# Designing a nanobody against a DUF1508 domain-containing protein

The target is a DUF1508 domain-containing protein from Alphaproteobacteria.

Target sequence: MDPSHGKRRVLHSLESAERDRCVDIFMRPDGSFGFEAYRKDGEDGRGWYAIGGFEGVRYTSRLEAVAAARANVGWVDWDRHREELQNS

Starting nanobody, numbered sequentially along the chain: QVQLQESGGGLVQAGGSLRLSCAASGRTSSIYAMGWFRQAPGKEREFVATILTFFDETYYTDSVKGRFTISRDNAKNTVYLQMNSLKPDDTAVYYCAAAVNLLGTVSLESIYNYWGQGTQVTVSS

Predicted starting complex, target first:
């Protein structure tokens, strides 16, 4: 059985300039890292919905997951956060 | 898709230096890591060095630390491996590899999705 069934912990959450999308960088209970992109749909009031399909990919380090997220998610101002992400 | 082309291999005496280059073309904006692997005759391919595209953070296998340096030229989509203090044990075909996140199909077992054809490095004693 996959040990990543437990609750994952969000390490970083970065929003689009329009604040209608975000990307979460997270750590799973098994120690692996991942990311997922979300969109907020105001019409149905349900909050955030996954839109990326990235959350199944496992990374061995936080920095690797951030680099992968940056390469796949273009609507975040990654450069503004670069030093903070690298050092956190 | 991404295409990778290695260059810079050759024959060098022990103690010498060599610089490998890997040029990436195609959809290079999706690459989050580039690296080098090597394979000696009759052995499994082994990891040598990698560099993350956003942070320029580098990682090396223990046997090359202090001797090999990986670097990247953002403007040219090119990664370099500077190999110093070469030993006969470094003899291998060196492969450039690139990691991208392929939506919906990425295997946890294979983070490097694209590979070059390899360049031979031979270190004589």
């Amino acid at each position: 059985m996959d040990p990543s069934h437990g609750k994952r912990r969000v390490l970083h959450s970065l929003e689009s300039a329009e604040r209608d999308r975000c990307v979460d960088i997270f750590m799973r209970p098994d120690g692996s890292f991942g990311f997922e992109a979300y969109r907020k749909d105001g019409e149905d009031g349900r909050g955030w919905y996954a839109i990326g399909g990235f959350e199944g990919v496992r990374y061995t380090s936080r920095l690797e997951a951030v680099a992968a997220a940056r390469a796949n998610v273009g609507w975040v101002d990654w450069d503004r956060h670069r030093e903070e992400l690298q050092n956190s | 898709q991404v295409q990778l082309q290695e260059s810079g291999g050759g024959l060098v005496q022990a103690g010498g230096s060599l610089r490998l280059s890997c040029a990436a073309s195609g959809r290079t904006s999706s690459i989050y890591a580039m690296g080098w692997f090597r394979q000696a005759p009759g052995k499994e391919r082994e990891f040598v060095a990698t560099i993350l595209t956003f942070f320029d953070e580098t990682y090396y296998t223990d046997s090359v630390k202090g001797r090999f340096t990986i670097s990247r030229d953002n403007a040219k989509n090119t990664v370099y491996l500077q190999m110093n203090s070469l030993k006969p044990d470094d003899t291998a075909v060196y492969y450039c590899a690139a990691a991208v996140n392929l939506l919906g199909t990425v295997s946890l077992e294979s983070i490097y999705n694209y590979w070059g054809q390899g360049t031979q490095v031979t270190v004589s004693s």

All structures and binding outcomes here are computed predictions, and none has been checked by experiment.

## 1. Mutant F55Y

Q: Binder Phe55, in CDR2, nestles among target Leu63, Val66, Arg82, Leu85 and Gln86. What happens when its ring gains a hydroxyl?

A: The mutant comes out far behind in the prediction, so the starting design remains the incumbent, the best so far. No reliable bound arrangement emerges. The hydroxyl may be too bulky or polar for this largely hydrophobic site.

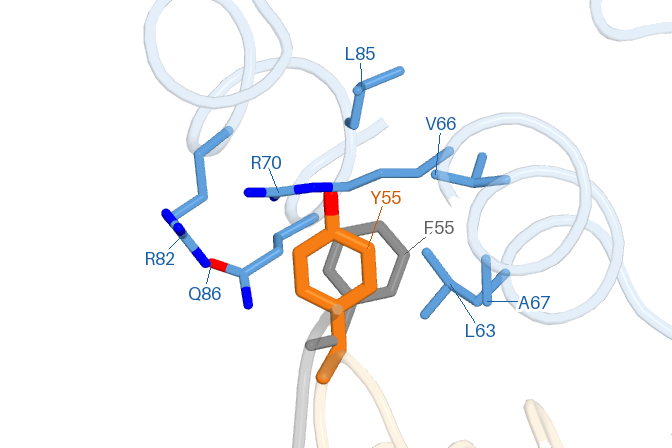
F55Y, with the old side chain in gray, the new one in orange, and target residues including Leu63, Val66 and Leu85 in blue. Throughout, dashed lines are the polar contacts of just the one model drawn; the discussion ignores those that don't recur across predictions.

## 2. Mutant L52F

Q: Binder Leu52, also in CDR2, rests against target Leu63 and Glu64. How does phenylalanine fare here?

A: It underperforms badly in silico, and the incumbent stays. The model cannot place the nanobody with confidence, perhaps because a rigid ring needs more room against the target helix than leucine does.

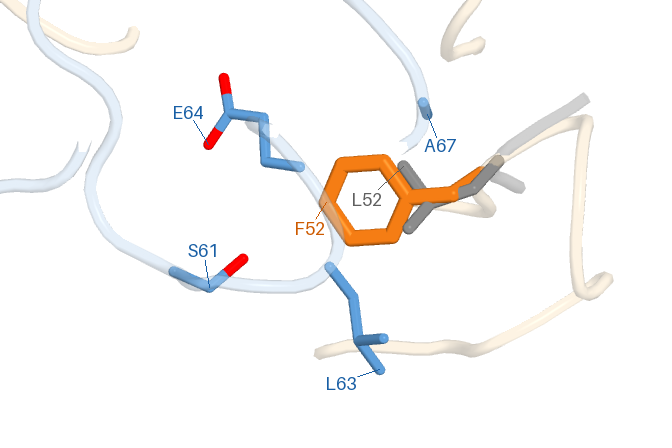
L52F beside target Ser61, Leu63, Glu64 and Ala67.

## 3. Mutant F55W

Q: Binder Phe55 reaches from target Leu63 and Val66 across to Arg82, Leu85 and Gln86. What does the larger aromatic tryptophan do?

A: It is predicted to be very harmful, and phenylalanine is kept. There is no trustworthy complex to inspect, but the double ring plausibly overfills the space between these helical residues.

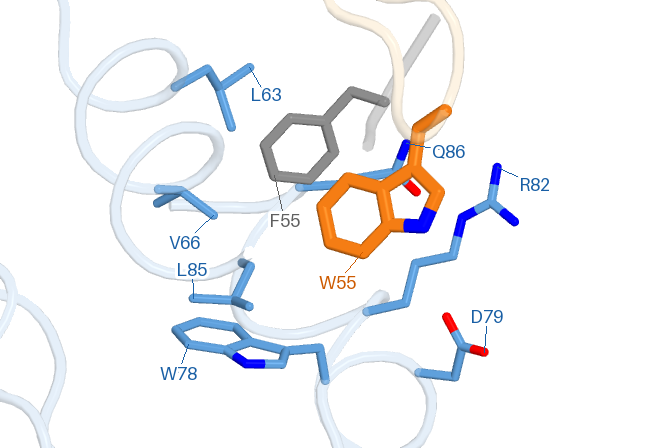
F55W among target Leu63, Val66, Trp78, Arg82 and Leu85.

## 4. Mutant S29A

Q: Binder Ser29, in CDR1, only grazes target Ala71. Does removing its hydroxyl matter?

A: The mutation is predicted to be harmless but no real help, and is not adopted. Alanine brushes Ala71 just as lightly, suggesting that the hydroxyl contributes little.

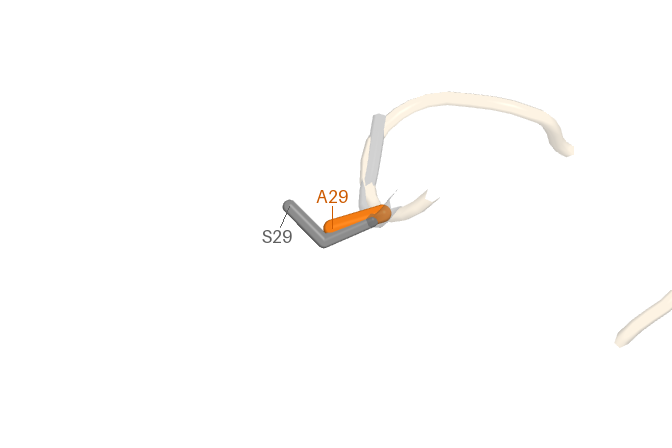
S29A, with no target residue near enough to draw.

## 5. Mutant F55I

Q: Isoleucine is hydrophobic but has no ring. How does it do in place of binder Phe55, against target Leu63, Val66, Arg82, Leu85 and Gln86?

A: This mutant is far less likely to bind, by the model, and is dropped. It finds no convincing position on the target. Hydrophobicity alone seems insufficient, and phenylalanine's flat shape probably matters.

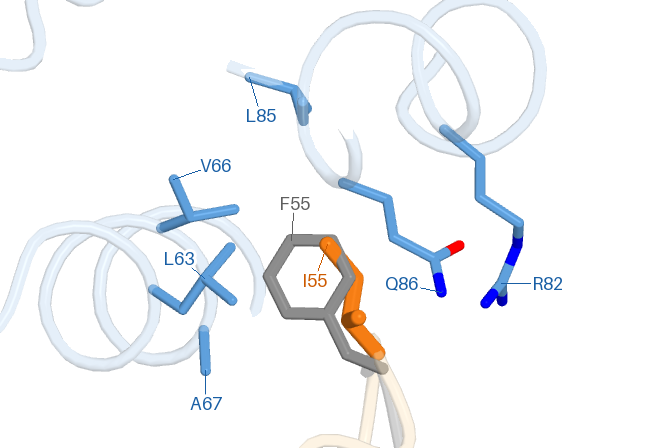
F55I facing target Leu63, Val66, Arg82 and Leu85.

## 6. Mutant L108D

Q: Binder Leu108, in CDR3, lies against target Arg58. What follows from a short, negatively charged aspartate?

A: The mutant comes out far ahead in the prediction and becomes the incumbent. A salt bridge to Arg58 would be a natural guess, yet Asp108 makes no lasting target contact. Instead, the nanobody shifts. Binder Tyr32 leaves target Tyr59, Ala67 and Ala68 for Arg70 and Ala71, while binder Leu52 picks up target Ala67. Losing the leucine contact may allow a better overall fit, with aspartate comfortable in water.

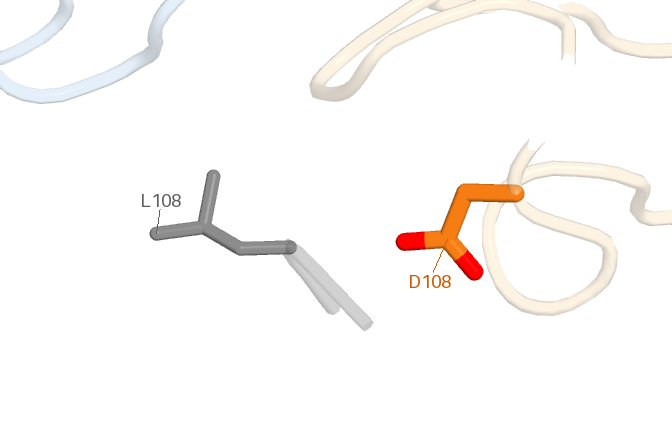
L108D, with the old binder overlaid on the new pose and no target residue close enough to draw.

## 7. Mutant G104P

Q: In the new incumbent, CDR3 residue Gly104 skims target Val57, Tyr59 and Glu64. What if proline stiffens the loop?

A: The result is expected to be a much weaker binder, so glycine stays. No dependable binding mode appears. Proline restricts backbone angles and lacks an amide hydrogen, either of which could disrupt the loop's shape.

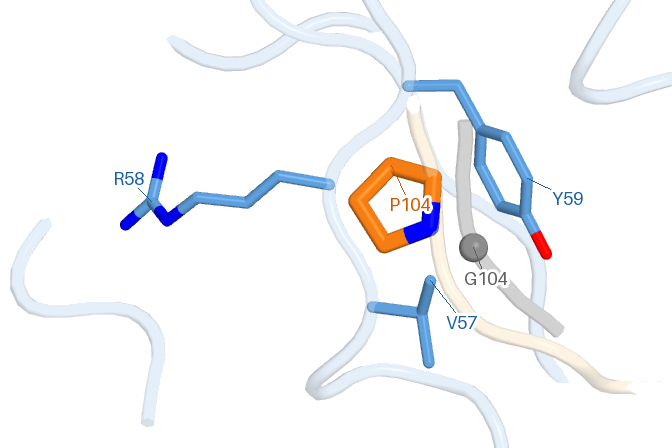
G104P near target Val57, Arg58 and Tyr59.

## 8. Mutant L103W and V106R

Q: In CDR3, Leu103 touches target Phe54 and Asn72, while binder Val106 leans on target Glu64 and hydrogen-bonds to it through the backbone. How do tryptophan and arginine fare together?

A: They fall far behind in the prediction and are discarded. Arg106 forms a salt bridge with Glu64, but the backbone bond disappears, and Trp103 merely brushes target Gly56, Val57 and Arg58. The nanobody shifts: its Tyr32 leaves target Arg70 and Ala71, and its Tyr59 loses a hydrogen bond to target Ser61. The added bulk may force this move, though neither mutation can be blamed alone.

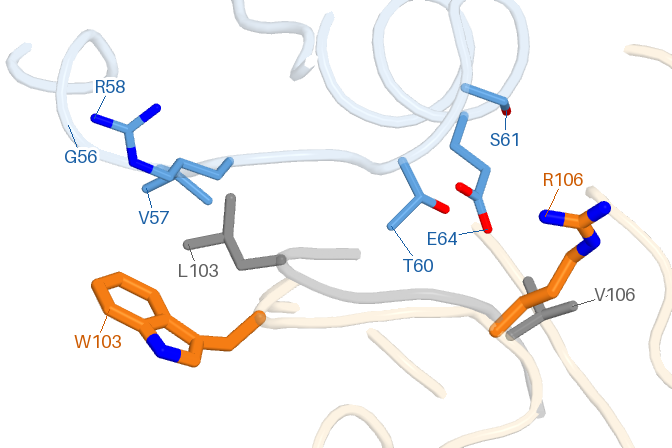
L103W and V106R near target Val57, Arg58 and Glu64, with the old binder overlaid on the new pose.

## 9. Mutant N101L and L102F

Q: In CDR3, Asn101 makes a backbone hydrogen bond to target Asn72. Binder Leu102 makes another to target Tyr59 and covers target Ala67 and Ala68. What comes of leucine at 101 and phenylalanine at 102?

A: The pair underperforms heavily in silico, leaving the incumbent in place. Leu101 has no persistent contact. Phe102 keeps its backbone bond and touches target Tyr59 and Ala68, but loses Ala67. Either position could account for the decline.

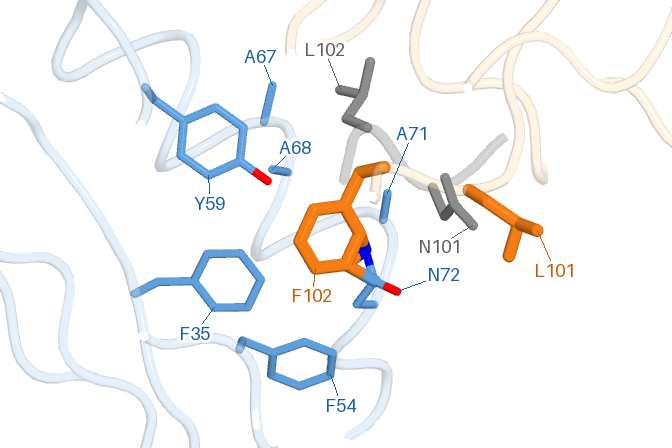
N101L and L102F with target Tyr59, Ala67, Ala68 and Asn72.

## 10. Mutant Y32L

Q: Binder Tyr32, in CDR1, sits against target Arg70 and Ala71. How does leucine compare?

A: It is predicted to be strongly harmful and is not kept. Leu32 reaches only Ala71, and binder Leu52 loses target Ala67. A shorter, nonpolar side chain may have no good way to engage Arg70.

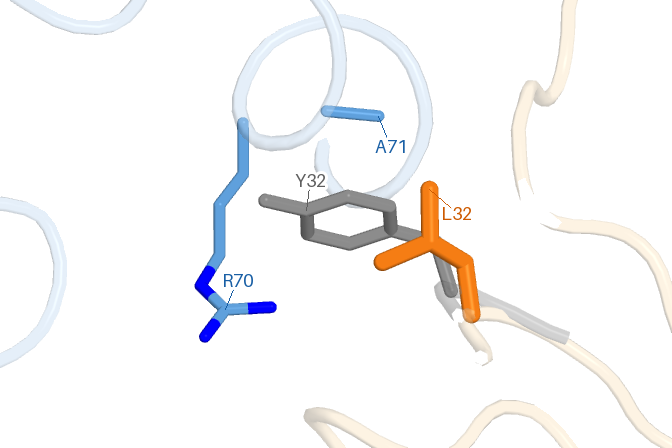
Y32L beside target Arg70 and Ala71.

## 11. Mutant N113D

Q: Binder Asn113, in CDR3, has no consistent contact with the target. Does a negative charge here change anything?

A: The mutant comes out about level in the prediction, and the incumbent stands. Asp113 is equally unengaged, which suggests that extra negative charge is not a benefit in itself.

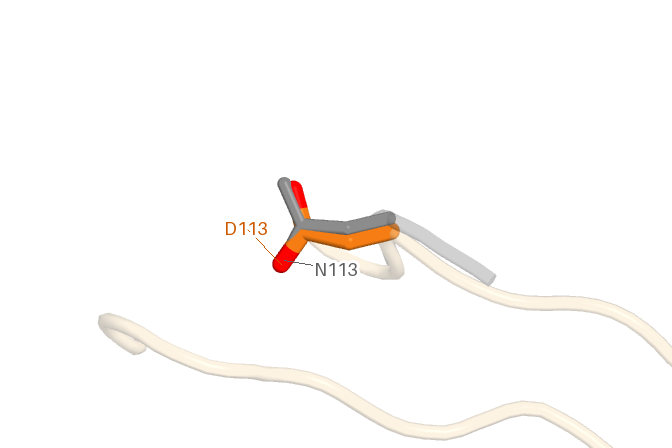
N113D, with no target residue within drawing range.

## 12. Mutant Y32D and E109P

Q: Binder Tyr32 contacts target Arg70 and Ala71, whereas Glu109 in CDR3 has no regular target partner. What happens with aspartate at 32 and proline at 109?

A: The mutant outperforms the incumbent in silico, and both mutations are carried forward. Asp32 forms a salt bridge with Arg70 and still touches Ala71. Binder Phe54 gains contact with target Asp79, and binder Phe55 adds a backbone hydrogen bond to target Gln86. The salt bridge is an appealing explanation, but Pro109, though itself unengaged, could steady CDR3, and their effects cannot be separated.

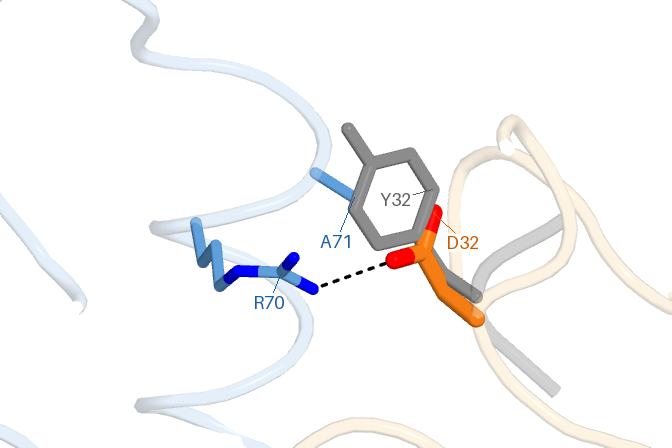
Y32D beside target Arg70 and Ala71.

## 13. Mutant F55L and I111V

Q: Binder Phe55 now touches target Leu63, Val66, Ala67, Arg82, Leu85 and Gln86, while Ile111 in CDR3 makes no sustained contact. What if they shrink to leucine and valine?

A: The mutant is expected to be a weaker binder and is set aside. Leu55 retains only Leu85 and Gln86. Binder Phe54 picks up target Val66 and Leu85, but the salt bridge to target Arg70 and the backbone bonds to target Asn72 and Gln86 vanish. Leucine probably underfills the site, although I111V may contribute.

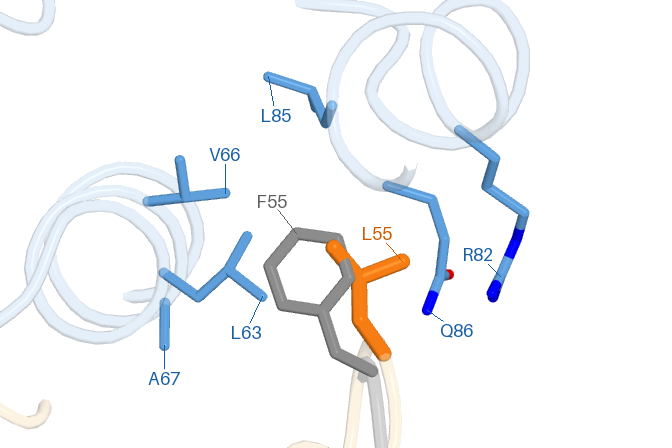
F55L among target Leu63, Val66, Leu85 and Gln86.

## 14. Mutant D32N

Q: Binder Asp32 pairs its charge with target Arg70 and touches target Ala71. How does its neutral counterpart, asparagine, perform?

A: The mutation is predicted to be helpful, giving a new incumbent. Asn32 hydrogen-bonds to Arg70 and keeps Ala71, while binder Phe54 loses target Asp79. These contacts do not clearly explain the gain. Possibly a neutral amide engages the arginine at a lower cost in shedding water.

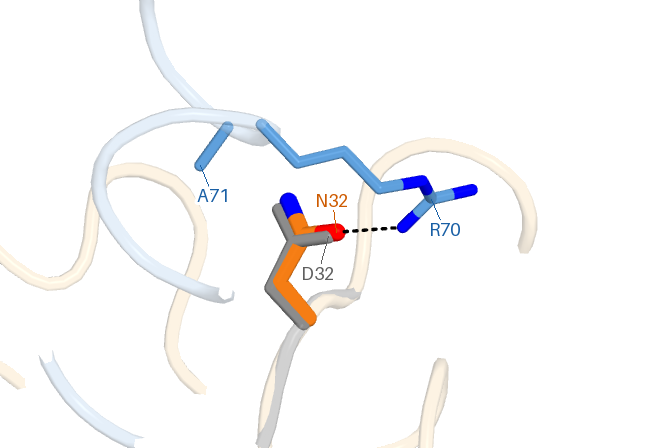
D32N beside target Arg70 and Ala71.

## 15. Mutant L102Y

Q: Binder Leu102 lies over target Ala67 and Ala68, with a backbone hydrogen bond to target Tyr59. What does tyrosine do here?

A: By the model, this mutant is much less likely to bind, so leucine stays. Tyr102 contacts target Ala68 and Ala71, and its backbone bond switches to target Asn72. Binder Leu103 gains contacts, but binder Asn101 loses its backbone bond to Asn72, and binder Phe55 loses target Arg82. The ring seems to push the loop out of register.

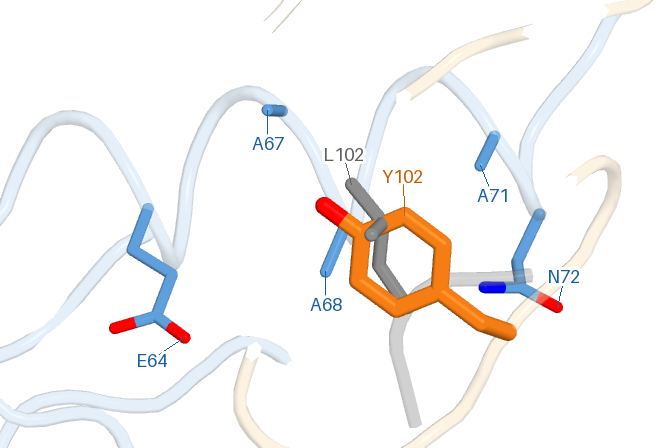
L102Y with target Ala67, Ala68, Ala71 and Asn72.

## 16. Mutant L102A

Q: What if binder Leu102, which covers target Ala67 and Ala68, is trimmed to alanine?

A: The mutant comes out behind in the prediction, and the incumbent holds. The backbone bond to target Tyr59 survives, but contact with both alanines goes, and binder Phe55 again loses target Arg82. Binder Leu103 gains target Phe35 and Asn72, apparently too little to compensate.

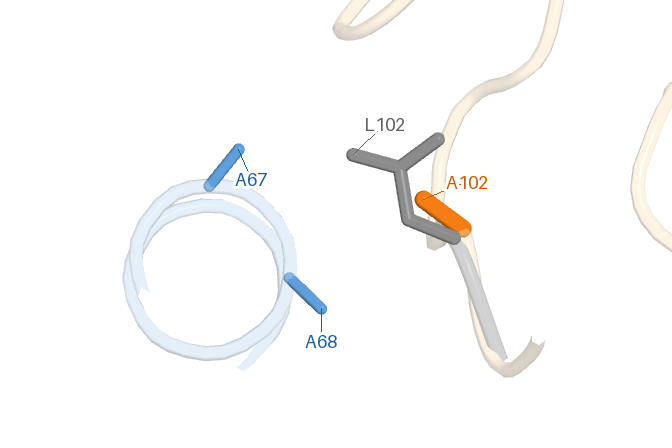
L102A opposite target Ala67 and Ala68.

## What this target wants from a binder

The best design overall is mutant 14, which carries Y32N, L108D and E109P. It comes out far ahead of the start in the prediction, with a confidently modeled interface.

Final sequence: QVQLQESGGGLVQAGGSLRLSCAASGRTSSINAMGWFRQAPGKEREFVATILTFFDETYYTDSVKGRFTISRDNAKNTVYLQMNSLKPDDTAVYYCAAAVNLLGTVSDPSIYNYWGQGTQVTVSS

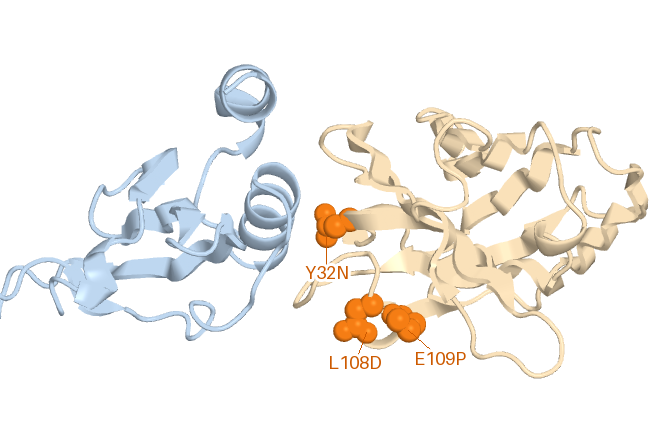
The final complex, with the target pale blue, the binder pale orange, and the side chains changed by Y32N, L108D and E109P as orange spheres.

The predictions favor a hydrophobic CDR2 against the target's helices. Binder Phe55 fits among target Leu63, Val66, Arg82, Leu85 and Gln86, and binder Leu52 meets target Leu63 and Ala67. Binder Phe54, never varied, lies against target Arg70, Trp78 and Arg82. In CDR1, they favor a small polar residue at 32 that engages target Arg70, with asparagine ahead of aspartate.

In CDR3, the model prefers a medium-sized leucine at 102 over target Ala67 and Ala68, and glycine at 104. Hydrogen bonds link binder Asn101 to target Asn72, binder Leu102 to target Tyr59, and binder Thr105 and Val106 to target Glu64. Aspartate is preferred to leucine at binder position 108, apparently through an indirect effect on how the nanobody sits.

The predictions argue against replacing binder Phe55, placing rings at 52 or 102, shrinking 102 to alanine, using leucine at 32 or proline at 104, and enlarging 103 and 106 together. They appear to reward closely matched shape more than added bulk or an extra salt bridge.